Mutating a nanobody against ribosomal protein uL23

A loop isoleucine, flanked by a threonine and an arginine, was the most distinctive residue of this site on the large ribosomal subunit protein uL23 from Nitrososphaeria. Several side chains of the starting nanobody gathered around it.

Target sequence: MSKETTTKAAASAAEPKKEAPKKEANATAAPTISMTAEEATSLIIAPYVTEKTFNQIEKENKLAFIVAEKASKKEIIEAIQILYEAEATEVNTTRTIRGKKAFVRFKAPEGARDLATKLGLV

Starting nanobody: QVKLEESGGGLVQAGGSLRLSCAASGRTDSIDEMGWFRQTPGKERELVAAILLFNGYTHYADSVKGRFTISRDNAKSTVYLQMNSLKPEDTAVYYCAAYDDGDQRIYWGPGTQVTVSS

A model of the two together, with the target as the first chain:
Amino acid sequence: MSKETTTKAAASAAEPKKEAPKKEANATAAPTISMTAEEATSLIIAPYVTEKTFNQIEKENKLAFIVAEKASKKEIIEAIQILYEAEATEVNTTRTIRGKKAFVRFKAPEGARDLATKLGLV
Amino acid sequence: QVKLEESGGGLVQAGGSLRLSCAASGRTDSIDEMGWFRQTPGKERELVAAILLFNGYTHYADSVKGRFTISRDNAKSTVYLQMNSLKPEDTAVYYCAAYDDGDQRIYWGPGTQVTVSS
Repeated sequence: MSKETTTKAAASAAEPKKEAPKKEANATAAPTISMTAEEATSLIIAPYVTEKTFNQIEKENKLAFIVAEKASKKEIIEAIQILYEAEATEVNTTRTIRGKKAFVRFKAPEGARDLATKLGLV
Repeated sequence: QVKLEESGGGLVQAGGSLRLSCAASGRTDSIDEMGWFRQTPGKERELVAAILLFNGYTHYADSVKGRFTISRDNAKSTVYLQMNSLKPEDTAVYYCAAYDDGDQRIYWGPGTQVTVSS
């Protein structure tokens, strides 16, 4: 499971107790998946494209998204896996005027570029 | 440091129009997004409209879609909110906001009052 590299992040990701997710080991080495595709879609709202985030695709293997305000870093990682079949190694979040922005770094060497192509961002 | 300065607020009759301006100064090179919020007493600020400065992508609250238009002039580091078909419910203090990715902070203007009379 990828971890946020920032120790200042609200790492209370253990907080999703209200959902009582079924934290079962998955045979495919996916993270514990209790989230439906519909729920995952509700967490990843839109790509966030700026000159910097566009350049980060190639330079840092990252993509940025606007995510649900209440989405934890763990939930973002799970949602990305469910929606795009991509493994994230790091997620950083910050607050923008439109809401929570998440930077997602991918495990696969060109993961961000491959996903950006699929999403039509390149 | 980013400084925001709104102008264009005032009193207008229902059905009328008003144009707000917000000029950014200081360190503006890393501002990703600017927009407008509004607030009535006792309520949280609500997002009205936002624009990504890089590609001009816009976002609007449902309550203002079709009536309000946000636009930008990047050369002047300025955004505008054209407010048409104004309703008494649009009465609020309107705040300009900017997200600066350089320090990952949101900057706010002092606000401008918009009052829509019936």

All structures and binding effects here were computed, and only experiments could confirm them. Numbering is sequential along each chain rather than by an antibody scheme.

That isoleucine, target Ile97, initially touched the binder's Glu33, Phe37, Ala50 and Ile106. CDR2 covered the target's Tyr48 to Glu51, while CDR3 reached its Lys52 and Lys101. Each variant was built on, and compared with, the best design so far, called the baseline.

Variant 1. Asn55→Met in CDR2 and Tyr99→Asp in CDR3 gave a predicted gain and became the baseline. Met55 packed against target Val49, which asparagine had only grazed. Asp99 gave up the ring's contacts with target Arg95 and Lys101, but kept Thr96 and hydrogen-bonded to the Ile97 backbone. The pose also shifted, so neither mutation could take sole credit.

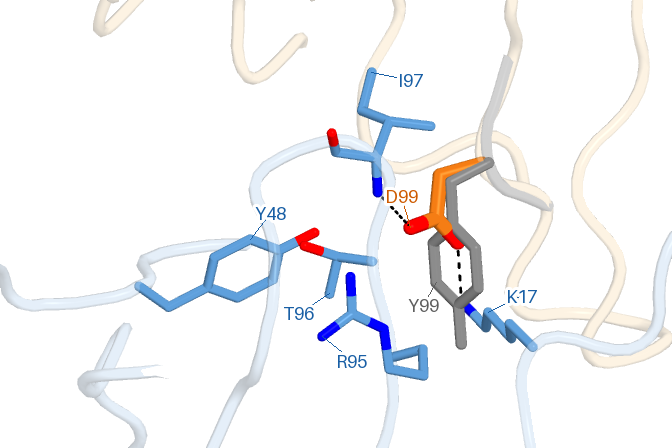
Tyr99→Asp near target Arg95, Thr96 and Ile97, with the old binder laid onto the new pose, the old side chain gray, the new one orange and target residues blue. Only one of the repeated predictions is pictured each time, with dashes for its possible hydrogen bonds; the description keeps to bonds found in a majority of the models.

Variant 2. Asp32→Thr in CDR1 with Gln104→Asp in CDR3 brought a predicted loss. Threonine lay against target Thr50 as aspartate had, and position 104 had no steady contact either way. The binder moved, but the contacts did not explain the loss.

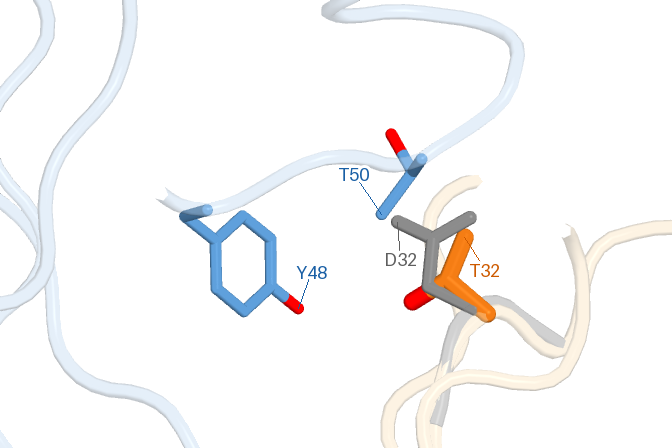
Asp32→Thr beside target Tyr48 and Thr50.

Variant 3. Phe54→Tyr and Met55→Ala, both in CDR2, produced a predicted loss. Tyr54 kept the target's Thr50, Glu51 and Phe54 but let go of Val49, which the much smaller Ala55 still touched. Binder Glu33 lost its hydrogen bond to target Tyr48. Thinner nonpolar cover over the valine may have contributed.

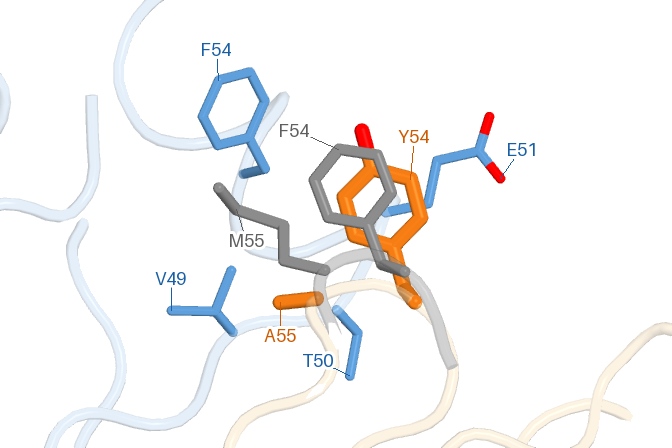
Phe54→Tyr and Met55→Ala with target Val49, Thr50, Glu51 and Phe54.

Variant 4. Glu33→Asp in CDR1 and Leu52→Ile in CDR2 caused a large predicted loss. The shorter acid still hydrogen-bonded to target Tyr48 but no longer reached Arg98, and Ile52 dropped target Val49. In the shifted pose, new salt bridges from binder Asp32 and Asp101 to target Lys101 apparently could not compensate.

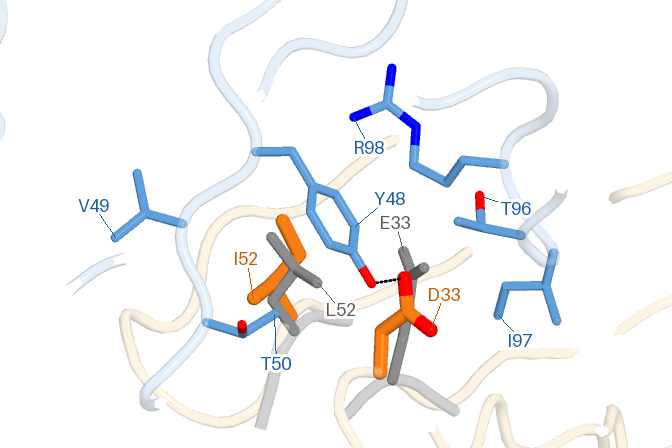
Glu33→Asp and Leu52→Ile among target Tyr48, Val49, Ile97 and Arg98.

Variant 5. With Leu52→Gln and, in CDR3, Arg105→Lys, the predicted loss was large. Leucine had rested on target Tyr48 and Val49, whereas the polar glutamine only brushed them, perhaps a poor match for that surface. The binder shifted and its Phe54 parted from the target's Phe54. Position 105 had no steady contact before or after.

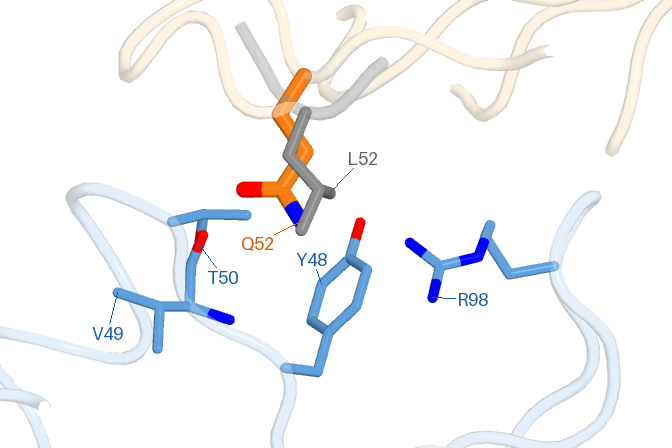
Leu52→Gln near target Tyr48, Val49, Thr50 and Arg98.

Variant 6. The CDR3 pair Asp100→Asn and Ile106→Leu led to a predicted loss. Position 100 stayed off the target, while Leu106 leaned on target Thr96 instead of Ile97. Binder Asp99 also lost its backbone hydrogen bond to that isoleucine, suggesting that the branching of side chain 106 mattered to the local fit.

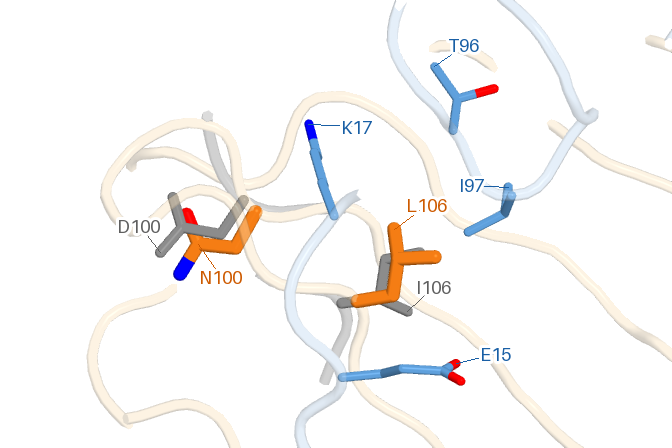
Ile106→Leu and Asp100→Asn, with target Thr96 and Ile97.

Variant 7. Leu52→Tyr plus Ala97→Trp in CDR3 resulted in a large predicted loss. No reliable pose emerged, so the new contacts were unknown. The leucine had sat against target Tyr48 and Val49 and the alanine just within reach of target Ile97, so two bulky rings may have overfilled the interface.

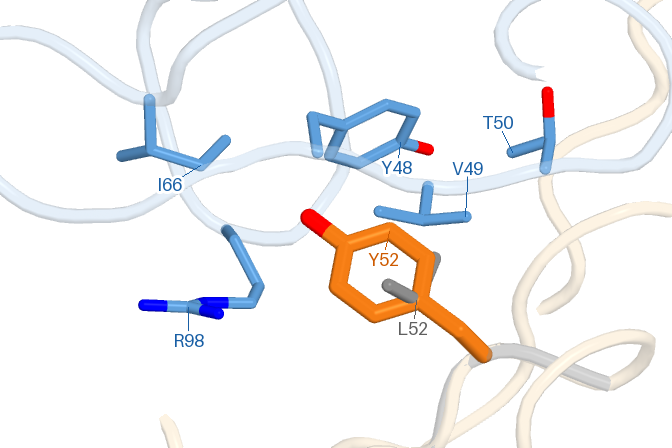
Leu52→Tyr laid onto the earlier design's pose, near target Tyr48, Val49 and Arg98.

Variant 8. Phe54→Trp with Arg105→Asn made essentially no predicted difference. Tryptophan covered the same target residues as phenylalanine (Val49, Thr50, Glu51 and Phe54), so this patch seemed to accept a larger ring. Position 105 remained uninvolved. The pose shifted, binder Glu33 lost its bond to target Tyr48, and the baseline stayed.

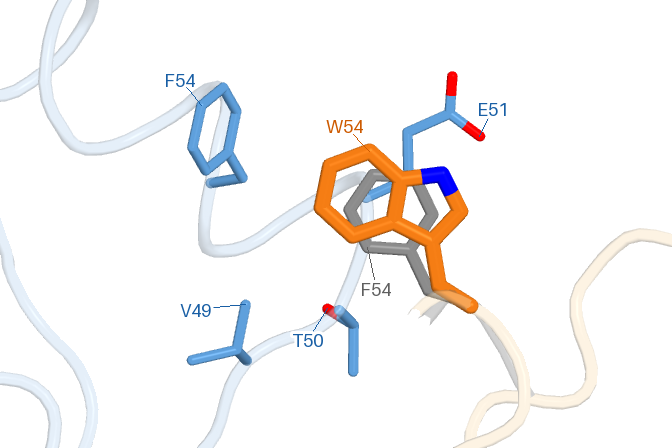
Phe54→Trp against target Val49, Thr50, Glu51 and Phe54.

Variant 9. Leu52→Met, Phe54→Trp and His59→Lys in CDR2, with Asp101→Glu in CDR3, gave a large predicted loss. Met52 reached target Arg98, Lys59 bonded to that arginine's backbone, and Glu101 moved the salt bridge from target Lys52 to Lys101. Trp54 kept the ring's usual partners. However, binder Leu47 and Ala50 came off Arg98 as the pose changed, so the added polar contacts may have cost useful packing.

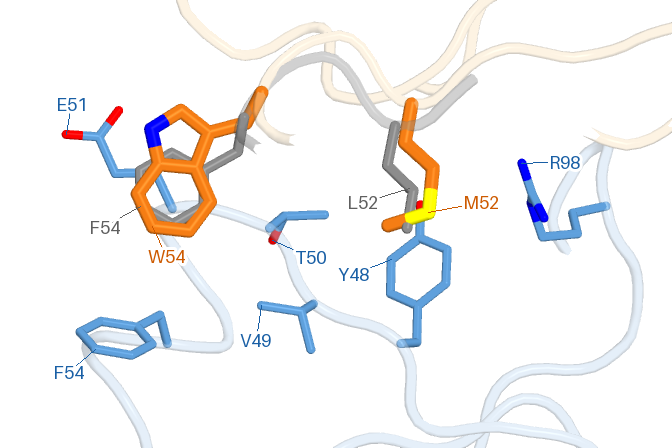
Phe54→Trp and Leu52→Met with target Tyr48, Val49, Phe54 and Arg98.

Variant 10. Ser30→Gly and Asp32→Ala in CDR1, plus Asp101→Glu and Gln104→Asp, yielded a predicted gain and a new baseline. Asp101 had paired with target Lys52. The longer Glu101 packed against that lysine, hydrogen-bonded to target Thr50 and formed a salt bridge with Lys101. Ala32 kept target Thr50 without a charge, Asp104 grazed target Lys52, and Gly30 made no steady contact. Glutamate's reach plausibly helped, though it was not tested alone.

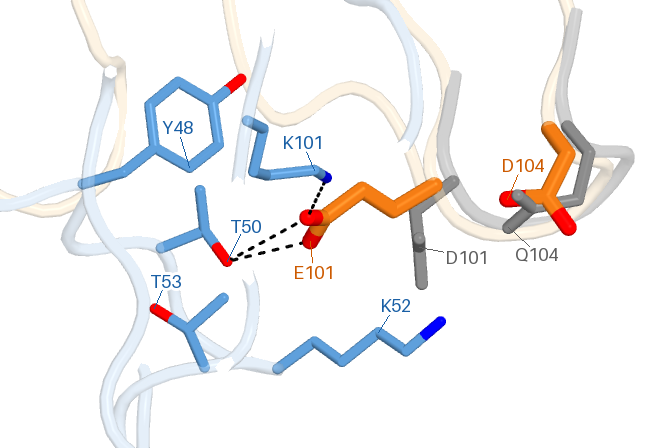
Asp101→Glu and Gln104→Asp near target Thr50, Lys52 and Lys101, with the old binder laid onto the new pose.

Variant 11. A predicted loss followed Asp29→Glu in CDR1 and Ala97→Phe. Position 29 stayed clear of the target. The new ring did pack on target Ile97, but the pose shifted, binder Glu33 lost packing with target Tyr48 and Ile97, and binder Asp99 left Thr96. Extra bulk probably displaced existing contacts.

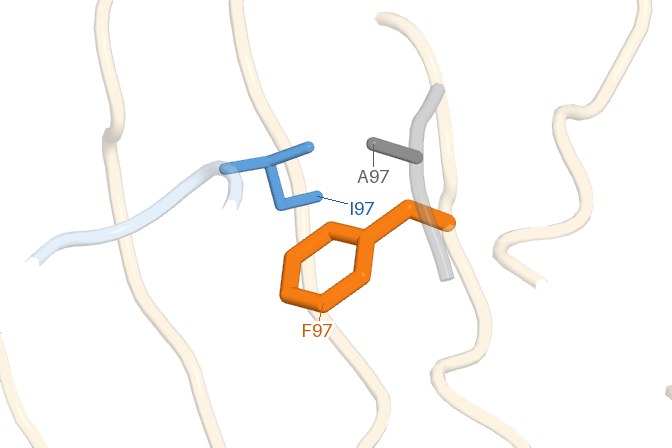
Ala97→Phe beside target Ile97.

Variant 12. Tyr57→Ser in CDR2 and Asp99→Tyr gave a predicted gain, and both were carried forward. The restored tyrosine traded the backbone bond to target Ile97 for packing on Tyr48 and a hydrogen bond to Lys101, keeping Thr96 as the pose shifted. Position 57 had no steady contact in either form. Opposite swaps at 99 had now both accompanied gains, so context or the partner mutations probably mattered.

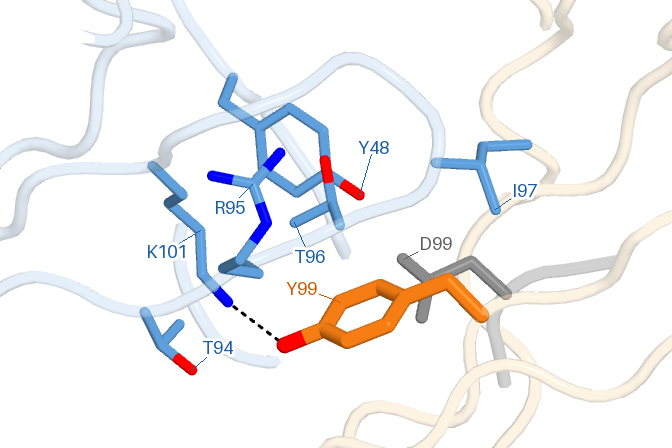
Asp99→Tyr among target Tyr48, Thr96, Ile97 and Lys101.

Variant 13. Met55→Ser and Gly56→Ser in CDR2 left the prediction about level, and the baseline stood. By now methionine only skimmed target Val49 and Leu121, so there was probably little to lose. Neither serine held a steady contact, while binder Glu33 gained a salt bridge with target Arg98.

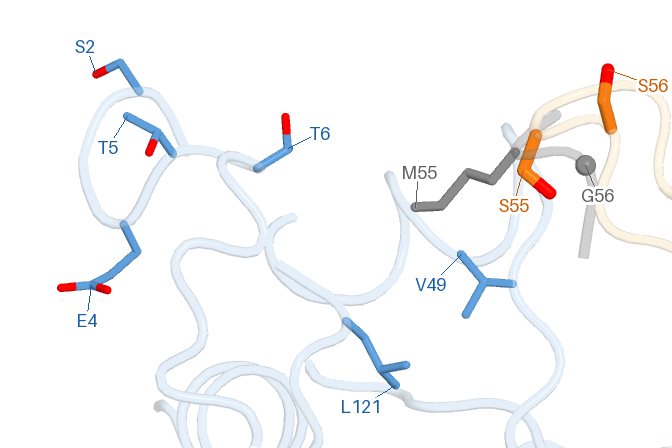
Met55→Ser and Gly56→Ser, with target Val49 and Leu121.

Variant 14. Tyr99→Asp with Glu101→Gly incurred a large predicted loss. Asp99 regained the target Ile97 backbone but surrendered Tyr48 and Lys101. Gly101 offered only a backbone hydrogen bond to target Lys101, losing the salt bridge and the contacts with Thr50 and Lys52. Since Asp99 had served in earlier baselines, removing the glutamate was the likelier cause.

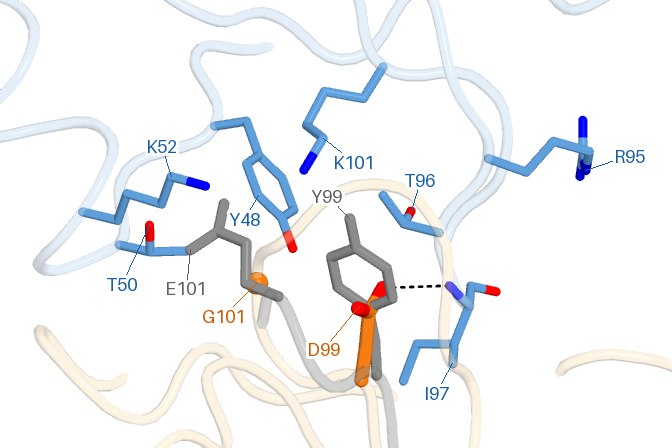
Tyr99→Asp and Glu101→Gly near target Tyr48, Thr50, Lys52 and Lys101.

Variant 15. Glu101→Asp and Asp104→Glu were neutral in the prediction and were not kept. Asp101 lacked the salt bridge to target Lys101 but held Thr50 and Lys52, while Glu104 settled against target Thr94. Either acid seemed workable at 101 in this setting.

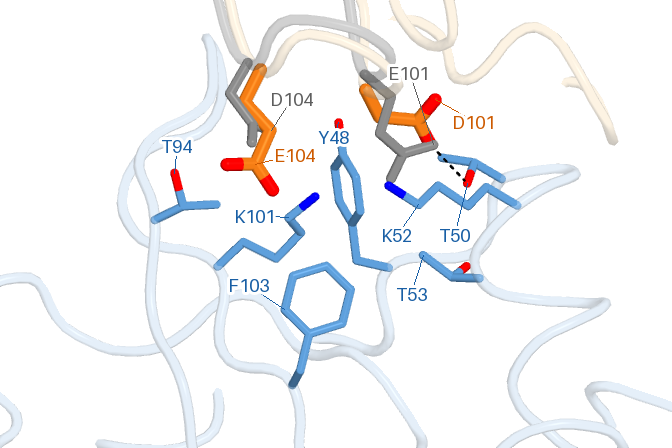
Glu101→Asp and Asp104→Glu with target Thr50, Lys52, Thr94 and Lys101.

Variant 16. Gly56→Trp and Ile106→Pro came with a large predicted loss. Position 56 found no steady partner before or after. Isoleucine had covered target Thr96 and Ile97, whereas proline scarcely reached the latter. Lost packing or a constrained CDR3 backbone could explain this, although replacing the glycine might also have strained CDR2.

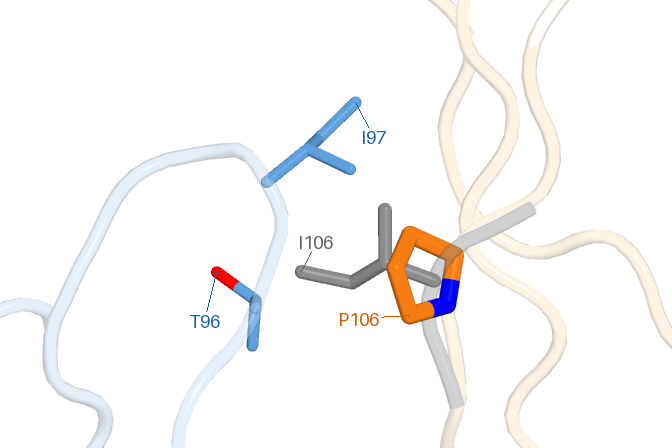
Ile106→Pro beside target Thr96 and Ile97.

Variant 17. Phe54→Ser, Met55→His, Ser57→Lys and His59→Trp, all in CDR2, added up to a predicted loss. Ser54 abandoned the whole patch on target Val49, Thr50, Glu51 and Phe54, which was the likeliest cause. His55 only grazed the valine, Lys57 made no steady contact, and Trp59 lay on target Arg98 as histidine had.

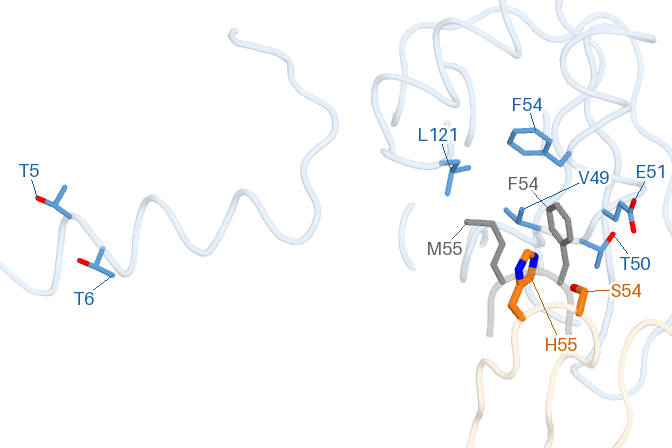
Phe54→Ser and Met55→His with target Val49, Thr50, Glu51 and Phe54.

Variant 18. Asp29→Ser, Leu52→Gly, Met55→Arg and, in CDR3, Gly102→Asp produced no real predicted change, so the baseline remained. Arg55 packed on target Val49 and Phe54 and hydrogen-bonded to the Leu121 backbone. Gly52 gave up target Tyr48, binder Glu101 lost its salt bridge, and positions 29 and 102 stayed out of contact. These effects may have cancelled, but Leu52 was evidently not indispensable here.

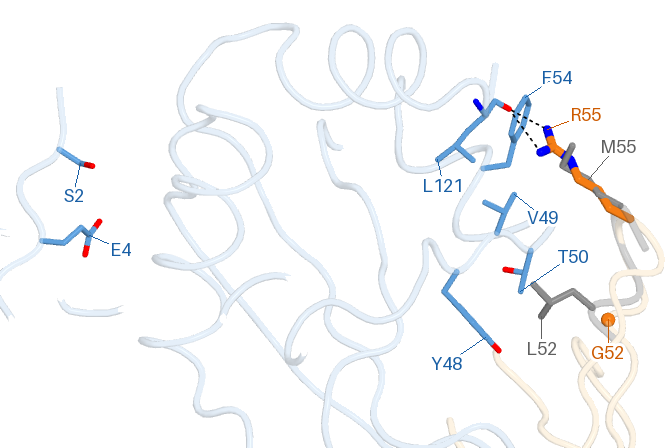
Met55→Arg and Leu52→Gly near target Tyr48, Val49, Phe54 and Leu121.

Variant 19. Met55→Arg with Ser57→Asn delivered a predicted gain and became the baseline. Where methionine had made glancing contacts, arginine again packed on target Val49 and Phe54 and bonded to the Leu121 backbone, this time with binder Leu52 intact. Its long stem suited a nonpolar surface and its tip could donate hydrogen bonds. Position 57 still had no steady contact, making arginine the likelier contributor.

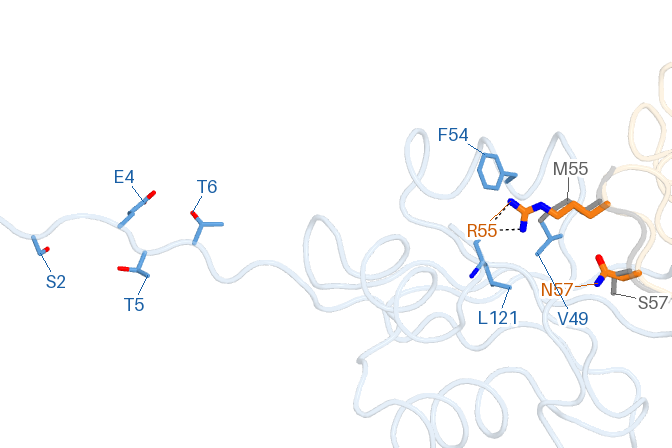
Met55→Arg and Ser57→Asn with target Val49, Phe54 and Leu121.

Variant 19 was the best overall, with a confidently modelled interface and a large predicted gain over the start. It carried Ser30→Gly, Asp32→Ala, Asn55→Arg, Tyr57→Asn, Asp101→Glu and Gln104→Asp.

Final nanobody: QVKLEESGGGLVQAGGSLRLSCAASGRTDGIAEMGWFRQTPGKERELVAAILLFRGNTHYADSVKGRFTISRDNAKSTVYLQMNSLKPEDTAVYYCAAYDEGDDRIYWGPGTQVTVSS

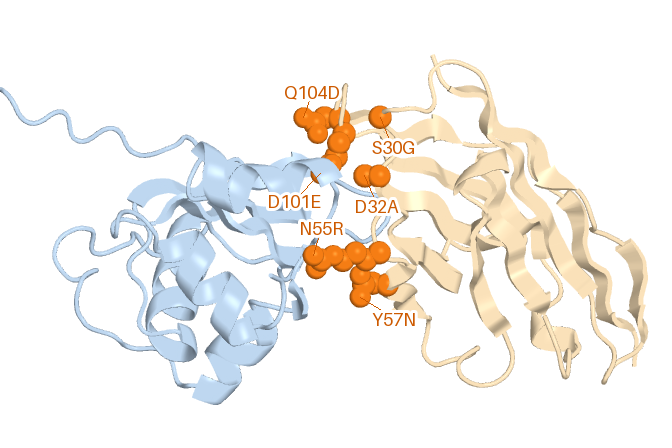
The final complex, with the target pale blue, the binder pale orange and side chains that differ from the start as orange spheres.

The predictions favored an aromatic at binder position 54 (Phe, or Trp) over the target's Val49 to Phe54 patch, with Arg55 alongside reaching the Leu121 backbone. They favored an acid at binder 101 facing target Thr50 and the lysines, and Glu33, Leu52 and Tyr99 around target Tyr48. Binder Ile106 suited target Thr96 and Ile97, while Phe37, Leu47, Ala50 and His59 completed the cover of Ile97 and Arg98.

The mutations to avoid, although each was tested alongside others, were large rings at binder 97, Leu or Pro at 106, Asp at 33, stripping the side chain at 54 or 101, and Ile, Gln, Met or Tyr at 52. New salt bridges that came at the expense of existing packing generally brought no predicted gain.